# Reshaping a minibinder against an XRE-family regulator

The target was a bacterial transcriptional regulator of the XRE family.

Target sequence: MGDLPGKGHDDERQGKIPARPMRNRLKVLRAERDWSQQDLADRLEVSRQSVNAIETGKYDPSLPLAFRIADLFDMAIEEIFLRGE

Starting binder: MSKKEEEEILKFLLSLDFDNITPSQVAEYFEKLMDSGVISPEQLENYIKKFSKSPRSKRIAKYFLRFIRAYMKRKKKQ

Computed backbone of the complex, before any changes:
């Protein structure tokens, strides 16, 4: 199992105020485009490990990253990061 | 809500870091605050508007406001 440090982006901010990660549609959205996790990571300028962690619910992106994801898919944040259980 | 939990949530509000906040923090903490009665949805809206100084923070503040308004609609529906 790899670890997540050293991805070059400041994702350490995720651990300062704890909250349950939201469900999201990233895996579905990239699969619809035949993108690998690496393909998505390249477009978002983050590590593949970060994409995997977000997709599996290990942690949330910051809102700035969430907006870049929203812009990439031309969707609202609420359509990608789903409220509720 | 415990006094320690209340203090942590108040520190969150006072230090709102638009670059560090996540969608899950918005959903969990804002809902807890409004459910507990510590702050009304209207008061929270006014607080958020005071901290939206840059174009980027204004975009994030709009997301916060949409969340608060959706919360109010859900509670009135119940």
């Amino acid at each position: 199992m790899g670890d997540l440090p050293g991805k070059g982006h400041d994702d350490e901010r995720q651990g300062k105020i704890p909250a349950r990660p939201m469900r999201n549609r990233l895996k579905v959205l990239r699969a619809e485009r035949d993108w690998s996790q690496q393909d998505l990571a390249d477009r978002l300028e983050v590590s593949r490990q970060s994409v995997n962690a977000i997709e599996t619910g290990k942690y949330d992106p910051s809102l700035p990253l969430a907006f870049r994801i929203a812009d990439l898919f031309d969707m609202a944040i609420e359509e990608i990061f789903l409220r509720g259980e | 809500m415990s006094k320690k939990e209340e203090e942590e949530i108040l520190k969150f509000l006072l230090s709102l870091d638009f670059d560090n906040i996540t969608p899950s923090q918005v959903a969990e903490y804002f809902e807890k605050l409004m459910d507990s009665g510590v702050i009304s949805p209207e008061q929270l809206e006014n607080y958020i508007k005071k901290f939206s100084k840059s174009p980027r923070s204004k975009r994030i503040a709009k997301y916060f406001l949409r969340f608060i308004r959706a919360y109010m609609k859900r509670k009135k529906k119940q």

Every structure and binding outcome described here was computationally predicted rather than measured.

## Mutant 1

The changes were P to V at position 23, E to S at 28 and I to L at 48. P23 lay against target L63, E28 hydrogen-bonded to target R20's backbone, and I48 had no lasting contact. Per the model, recognition probably stayed intact, and the starting design remained the running best. In a shifted pose, V23 added target M22 and P61, but binder Y63 and F64 lost contacts, perhaps cancelling the gain.

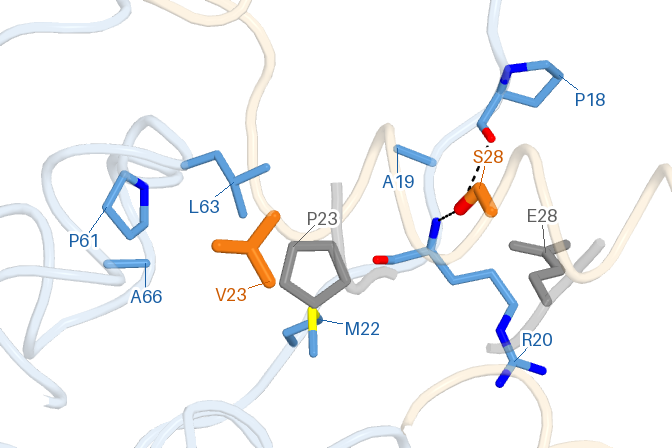
P to V at 23 and E to S at 28 near target R20, M22 and L63, with old side chains gray, new ones orange and target residues blue. The close-ups each come from a single predicted structure, whose polar contacts are dashed; only those that persist from model to model count as bonds in the text.

## Mutant 2

This mutant paired T to N at position 22 with F to E at 67. T22 rested on target D60 and P61, while binder F67 grazed target R83. Predicted binding was weaker than the running best's. No reliable pose emerged, leaving the cause unclear.

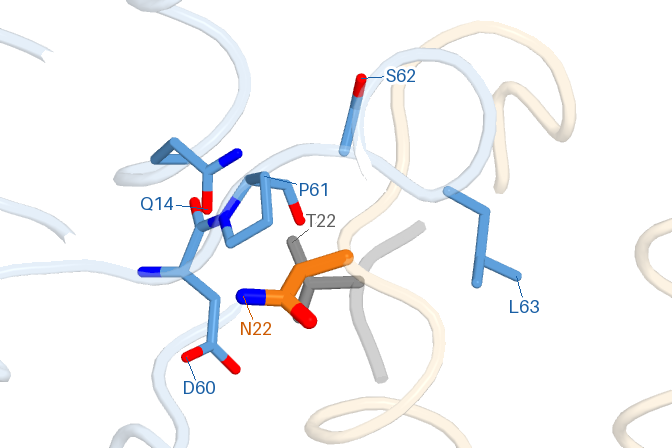
T to N at 22, overlaid on the earlier pose beside target D60 and P61.

## Mutant 3

Next came T to G at position 22, P to V at 23 and R to W at 56. T22 touched target D60 and P61, P23 touched target L63, and R56 brushed target P64. My guess from the model was that binding strengthened, and this became the running best. V23 nestled among target M22, P61, L63, A66 and F81, while W56 covered target P64 and F67. Greater hydrophobic burial probably helped, perhaps with glycine making room, though no change was isolated.

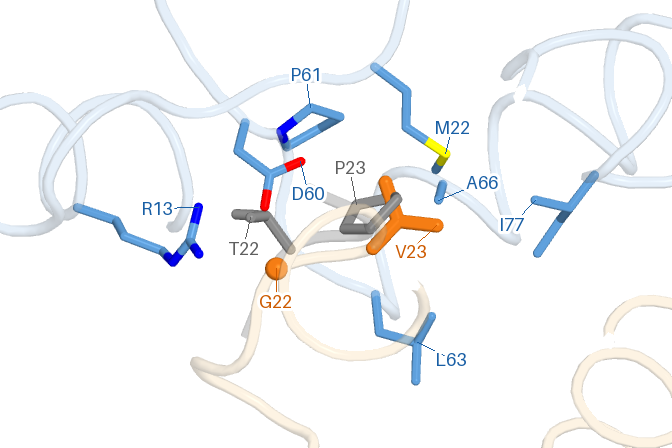
P to V at 23 and T to G at 22 near target M22, P61 and L63.

## Mutant 4

D to W at position 19 accompanied V to N at 23. D19 skimmed target S62 and P64, and V23 occupied the hydrophobic patch around target L63. Here, predicted binding got far worse. The binder could not be placed confidently, but burying a polar amide in that patch seemed a likely cost.

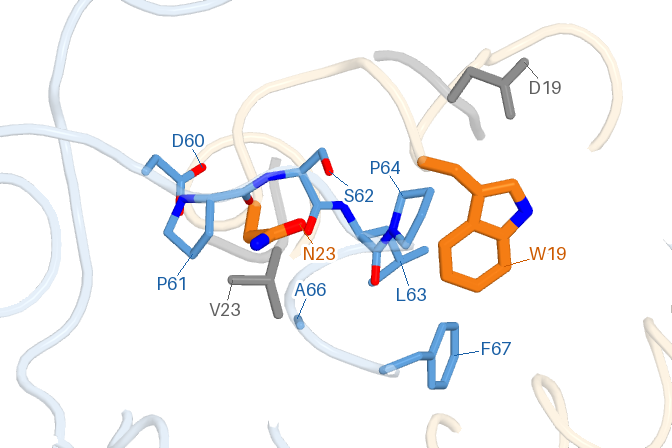
V to N at 23 and D to W at 19, overlaid on the earlier pose near target L63 and P64.

## Mutant 5

K to H at position 32 and E to R at 45 replaced residues without persistent target contacts. Per the model, they probably enhanced recognition, and both were carried forward. Neither new residue engaged the target steadily. Binder Q25 gained contact with target A19, which hardly explained the improvement.

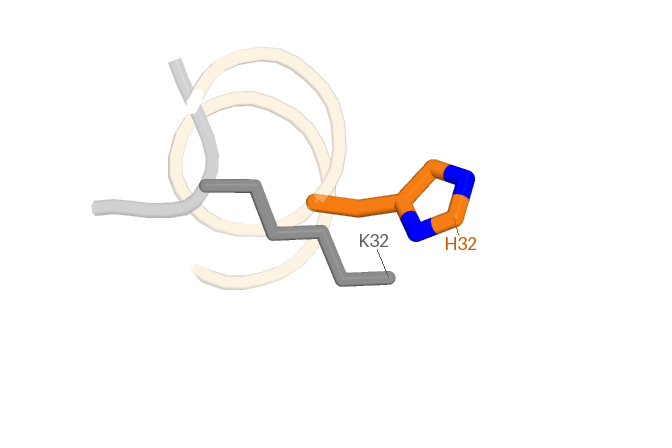
K to H at 32, with no target residue near enough to draw.

## Mutant 6

The changes were G to I at position 22 and S to I at 24. G22 skirted target R13 and residues 60–63, while S24 hydrogen-bonded to target M22 and D60. This binder was predicted to bind far more weakly than the running best. Its placement was uncertain, but isoleucine lacks serine's hydroxyl, and either branched side chain could have crowded the target's loops.

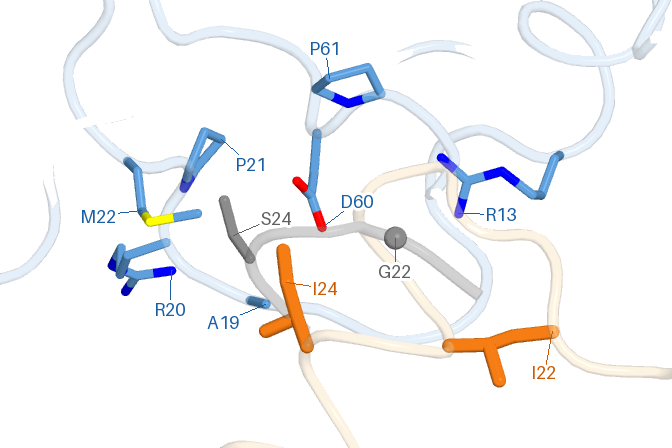
S to I at 24 and G to I at 22, overlaid on the earlier pose near target M22 and D60.

## Mutant 7

This mutant combined E to Y at position 28, R to E at 59 and R to Y at 66. E28 made only glancing contacts, whereas R59 and R66 formed salt bridges with target D71 and E78. I read the prediction as greatly weakened binding. No dependable pose resulted, plausibly because both target acids lost their partners and D71 would face a like charge.

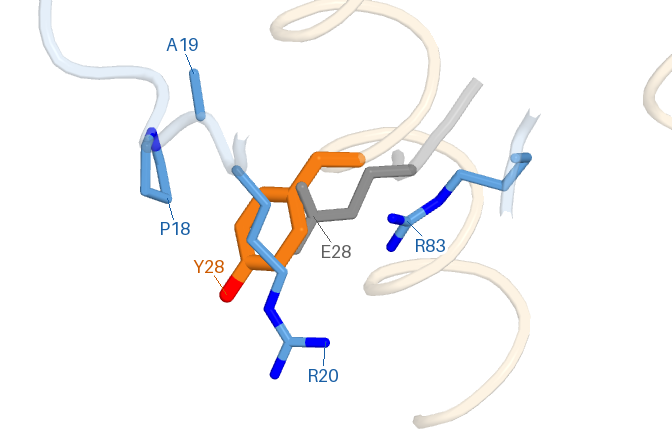
E to Y at 28 near target A19, R20 and R83.

## Mutant 8

V to M at position 23 came with S to Y at 24 and E to Y at 31. V23 and S24 both touched target M22, and E31 paired with target R83. For this combination, modelled binding got far worse. The pose was unresolved, and I suspected too much bulk at 23 and 24.

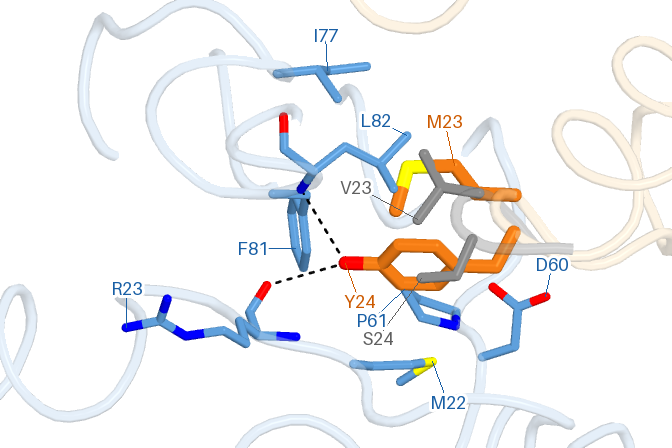
V to M at 23 and S to Y at 24 near target M22, D60 and F81.

## Mutant 9

Next were Y to T at position 29 and E to T at 31. Y29 by then had no stable contact, while E31 formed a salt bridge with target R83. Per the model, recognition probably improved, making this the running best. T31 hydrogen-bonded to target R83, and T29 stayed unengaged. Binder D19 picked up target P5 and H9, and V23 gained a backbone hydrogen bond to target D60, suggesting an indirect benefit.

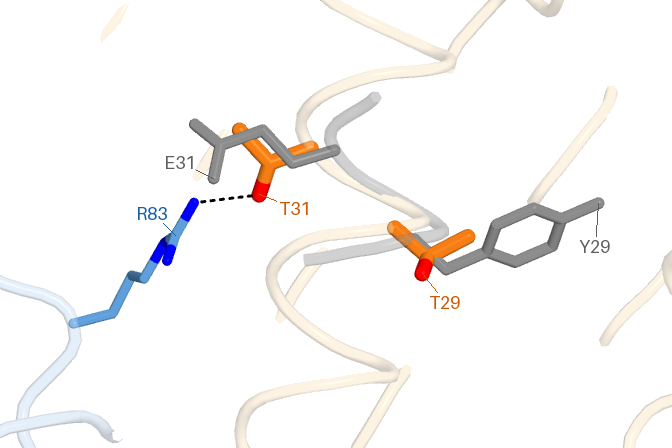
E to T at 31 and Y to T at 29, with target R83.

## Mutant 10

The changes were D to H at position 19, A to I at 27 and R to V at 59. D19 contacted target P5 and H9, A27 grazed target M22 and R83, and R59 engaged target F67 and D71. Computed binding fell far below the running best's. No trustworthy pose emerged, though losing the partner for target D71 was again a plausible contributor.

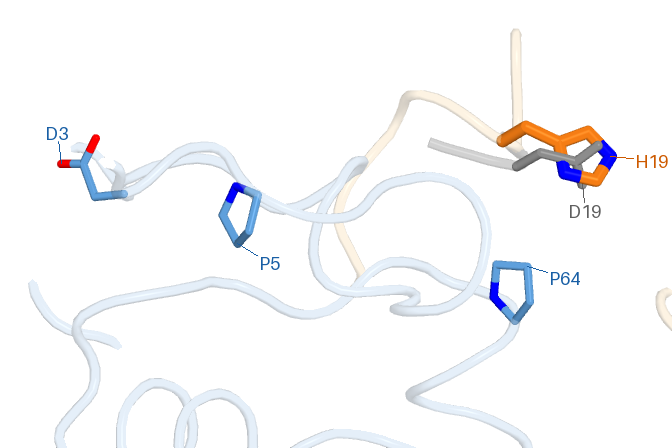
D to H at 19 near target D3, P5 and P64.

## Mutant 11

F to Y at position 18 and I to V at 21 altered two residues resting against target L63. My reading of the model was that binding weakened. Both kept that contact, but binder V23 lost target F81. An added hydroxyl or a shorter side chain may have loosened the hydrophobic fit.

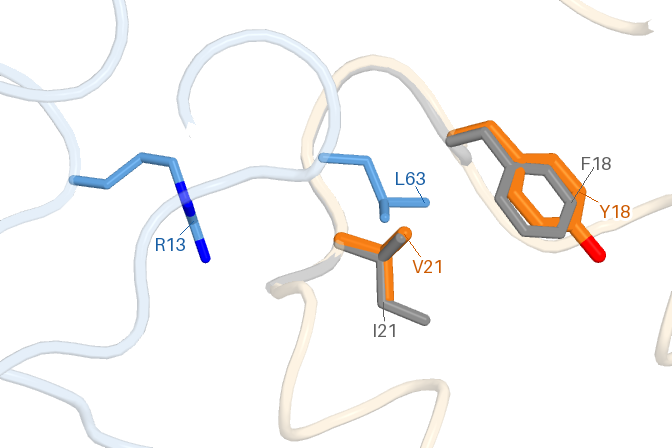
I to V at 21 and F to Y at 18 near target R13 and L63.

## Mutant 12

E to S at position 28 accompanied T to E at 31. E28 formed salt bridges with target R20 and R83, and T31 hydrogen-bonded to the latter. Here, predicted binding stayed about where it was, and the running best stood. S28 lost both bridges and the binder's loop released target P5 and H9, but E31 paired with target R83, perhaps compensating.

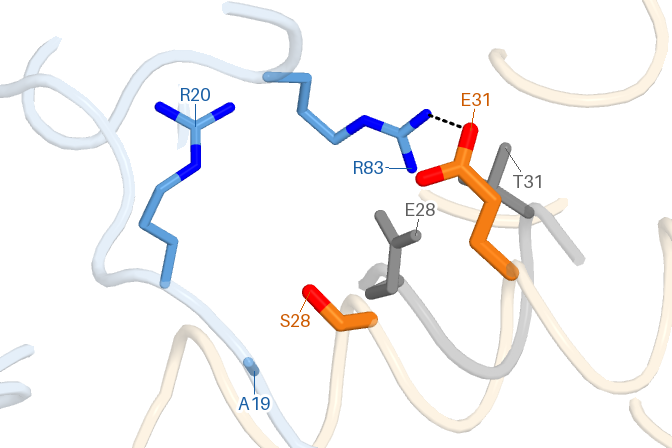
E to S at 28 and T to E at 31 near target R20 and R83.

## Mutant 13

This mutant carried V to I at position 26, I to V at 60 and Y to E at 63. V26 touched target L63, I60 target F67, and Y63 target F67 and I77. Per the model, recognition probably suffered severely. Those contacts survived and E63 hydrogen-bonded to target I77's backbone, but the pose shifted, losing target P5 and H9. A carboxylate likely suited this nonpolar surface poorly.

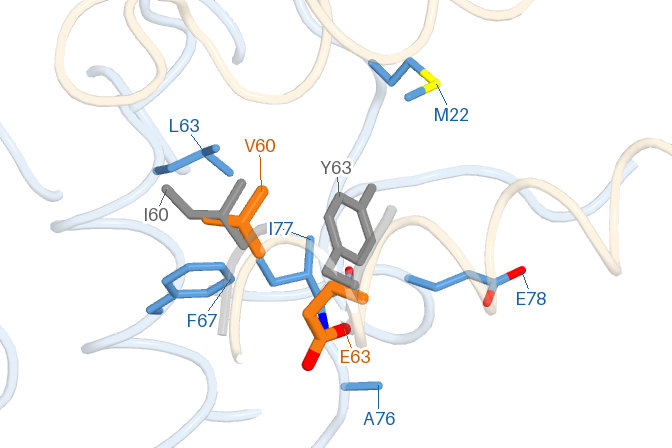
Y to E at 63 and I to V at 60 near target L63, F67 and I77.

## Mutant 14

S to D at position 15 joined E to S at 28. S15 had no regular partner, while E28 paired with target R20 and R83. This binder was predicted to bind more weakly than the running best. D15 stayed unengaged, S28 hydrogen-bonded to target P18's backbone, and binder D19 and W56 lost contacts. Removing the salt bridges without an acid at 31 may have mattered.

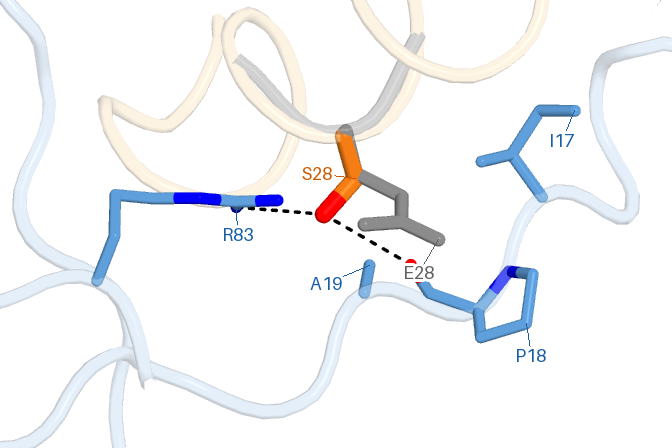
E to S at 28 near target P18 and R83, with the old binder overlaid on the new pose.

## Mutant 15

I to V at position 21 was combined with E to S at 28. I21 leaned on target L63, and E28 bridged target R20 and R83. My guess from the prediction was that binding weakened sharply. V21 kept its contacts, but the bridges vanished, as did contacts with target P5 and H9. Packing and electrostatic losses may have compounded.

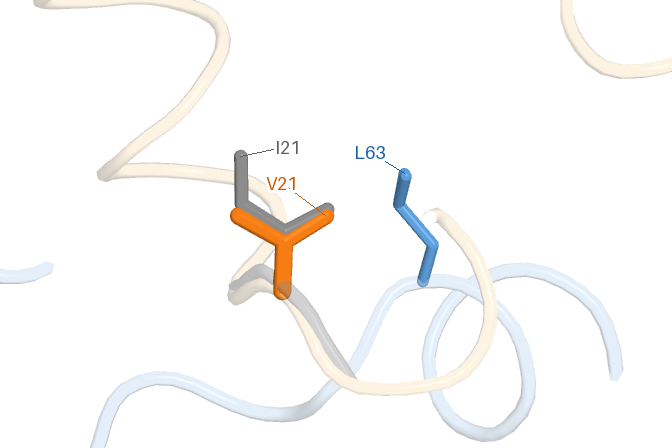
I to V at 21 beside target L63, with the old binder overlaid on the new pose.

## Mutant 16

The changes were T to E at position 31 and M to L at 34. T31 hydrogen-bonded to target R83, and M34 had no consistent contact. With this pair, modelled binding got worse. E31 regained its salt bridge, but binder I21 lost its packing against target L63, possibly through internal repacking.

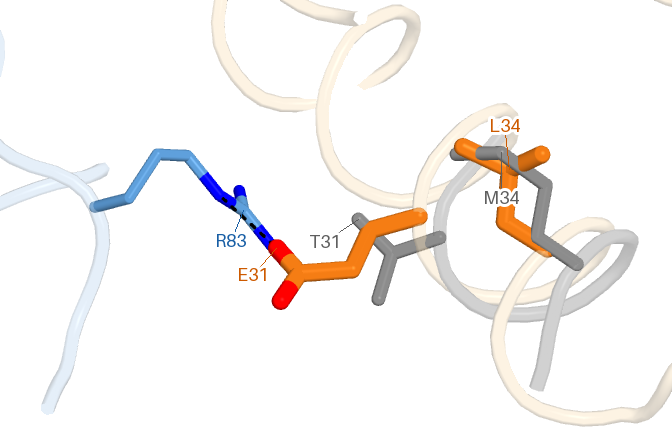
T to E at 31 and M to L at 34, with target R83.

## Mutant 17

D to A at position 19 came with Y to H at 63. D19 contacted target P5 and H9, while Y63 covered target F67 and I77. Per the model, recognition was probably badly impaired. No convincing pose emerged, but histidine, like glutamate earlier, may have offered too little nonpolar surface.

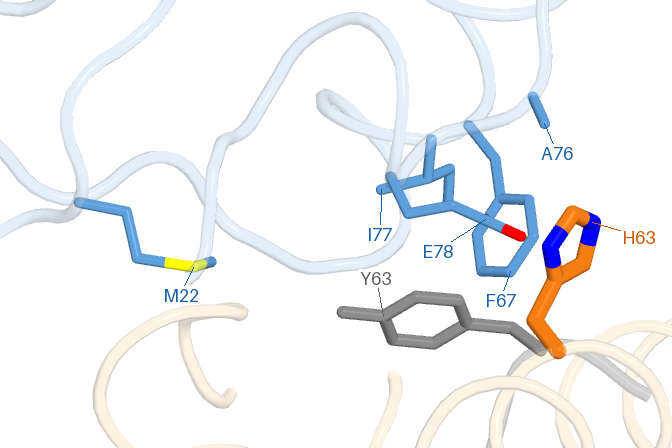
Y to H at 63, overlaid on the earlier pose near target F67 and I77.

## Mutant 18

This mutant combined F to M at position 18, D to M at 19 and I to Y at 21. F18 and I21 touched target L63, and D19 touched target P5 and H9. Predicted binding was far weaker than the running best's. The model found no settled placement, perhaps because the altered loop no longer fitted around target L63.

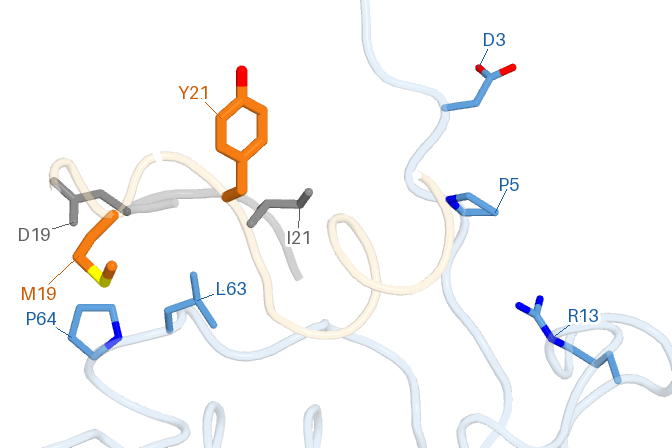
D to M at 19 and I to Y at 21 near target P5, R13 and L63.

## What the target favored

Mutant 9 was the best overall, carrying G22, V23 and W56 from mutant 3, H32 and R45 from mutant 5, and its own T29 and T31. It was predicted to bind far better than the start, with a moderately confident interface.

Final binder: MSKKEEEEILKFLLSLDFDNIGVSQVAETFTHLMDSGVISPEQLRNYIKKFSKSPWSKRIAKYFLRFIRAYMKRKKKQ

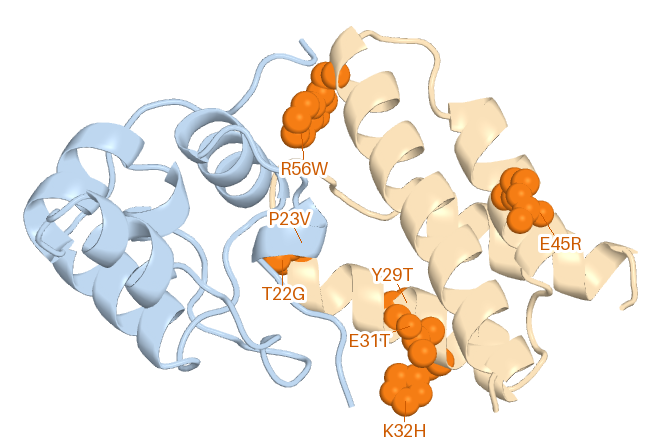
The final complex, with the target pale blue, the binder pale orange and side chains differing from the start as orange spheres.

The predictions favored hydrophobic cover for target L63 from binder F18, I21, V23, V26 and F64, and for target F67 from binder W56, I60 and Y63. Beside target D60, they favored small residues: glycine at 22 and a hydrogen-bonding serine at 24. Around the edge, they favored arginines at 59 and 66 facing target D71 and E78, an acid near target R83, and D19 beside target P5 and H9.

Because changes always came in groups, the warnings remained inferences. The predictions disfavored bulk at binder positions 22–24, asparagine at 23, glutamate or histidine at 63, replacing I21, and removing the arginines that met the target's acids.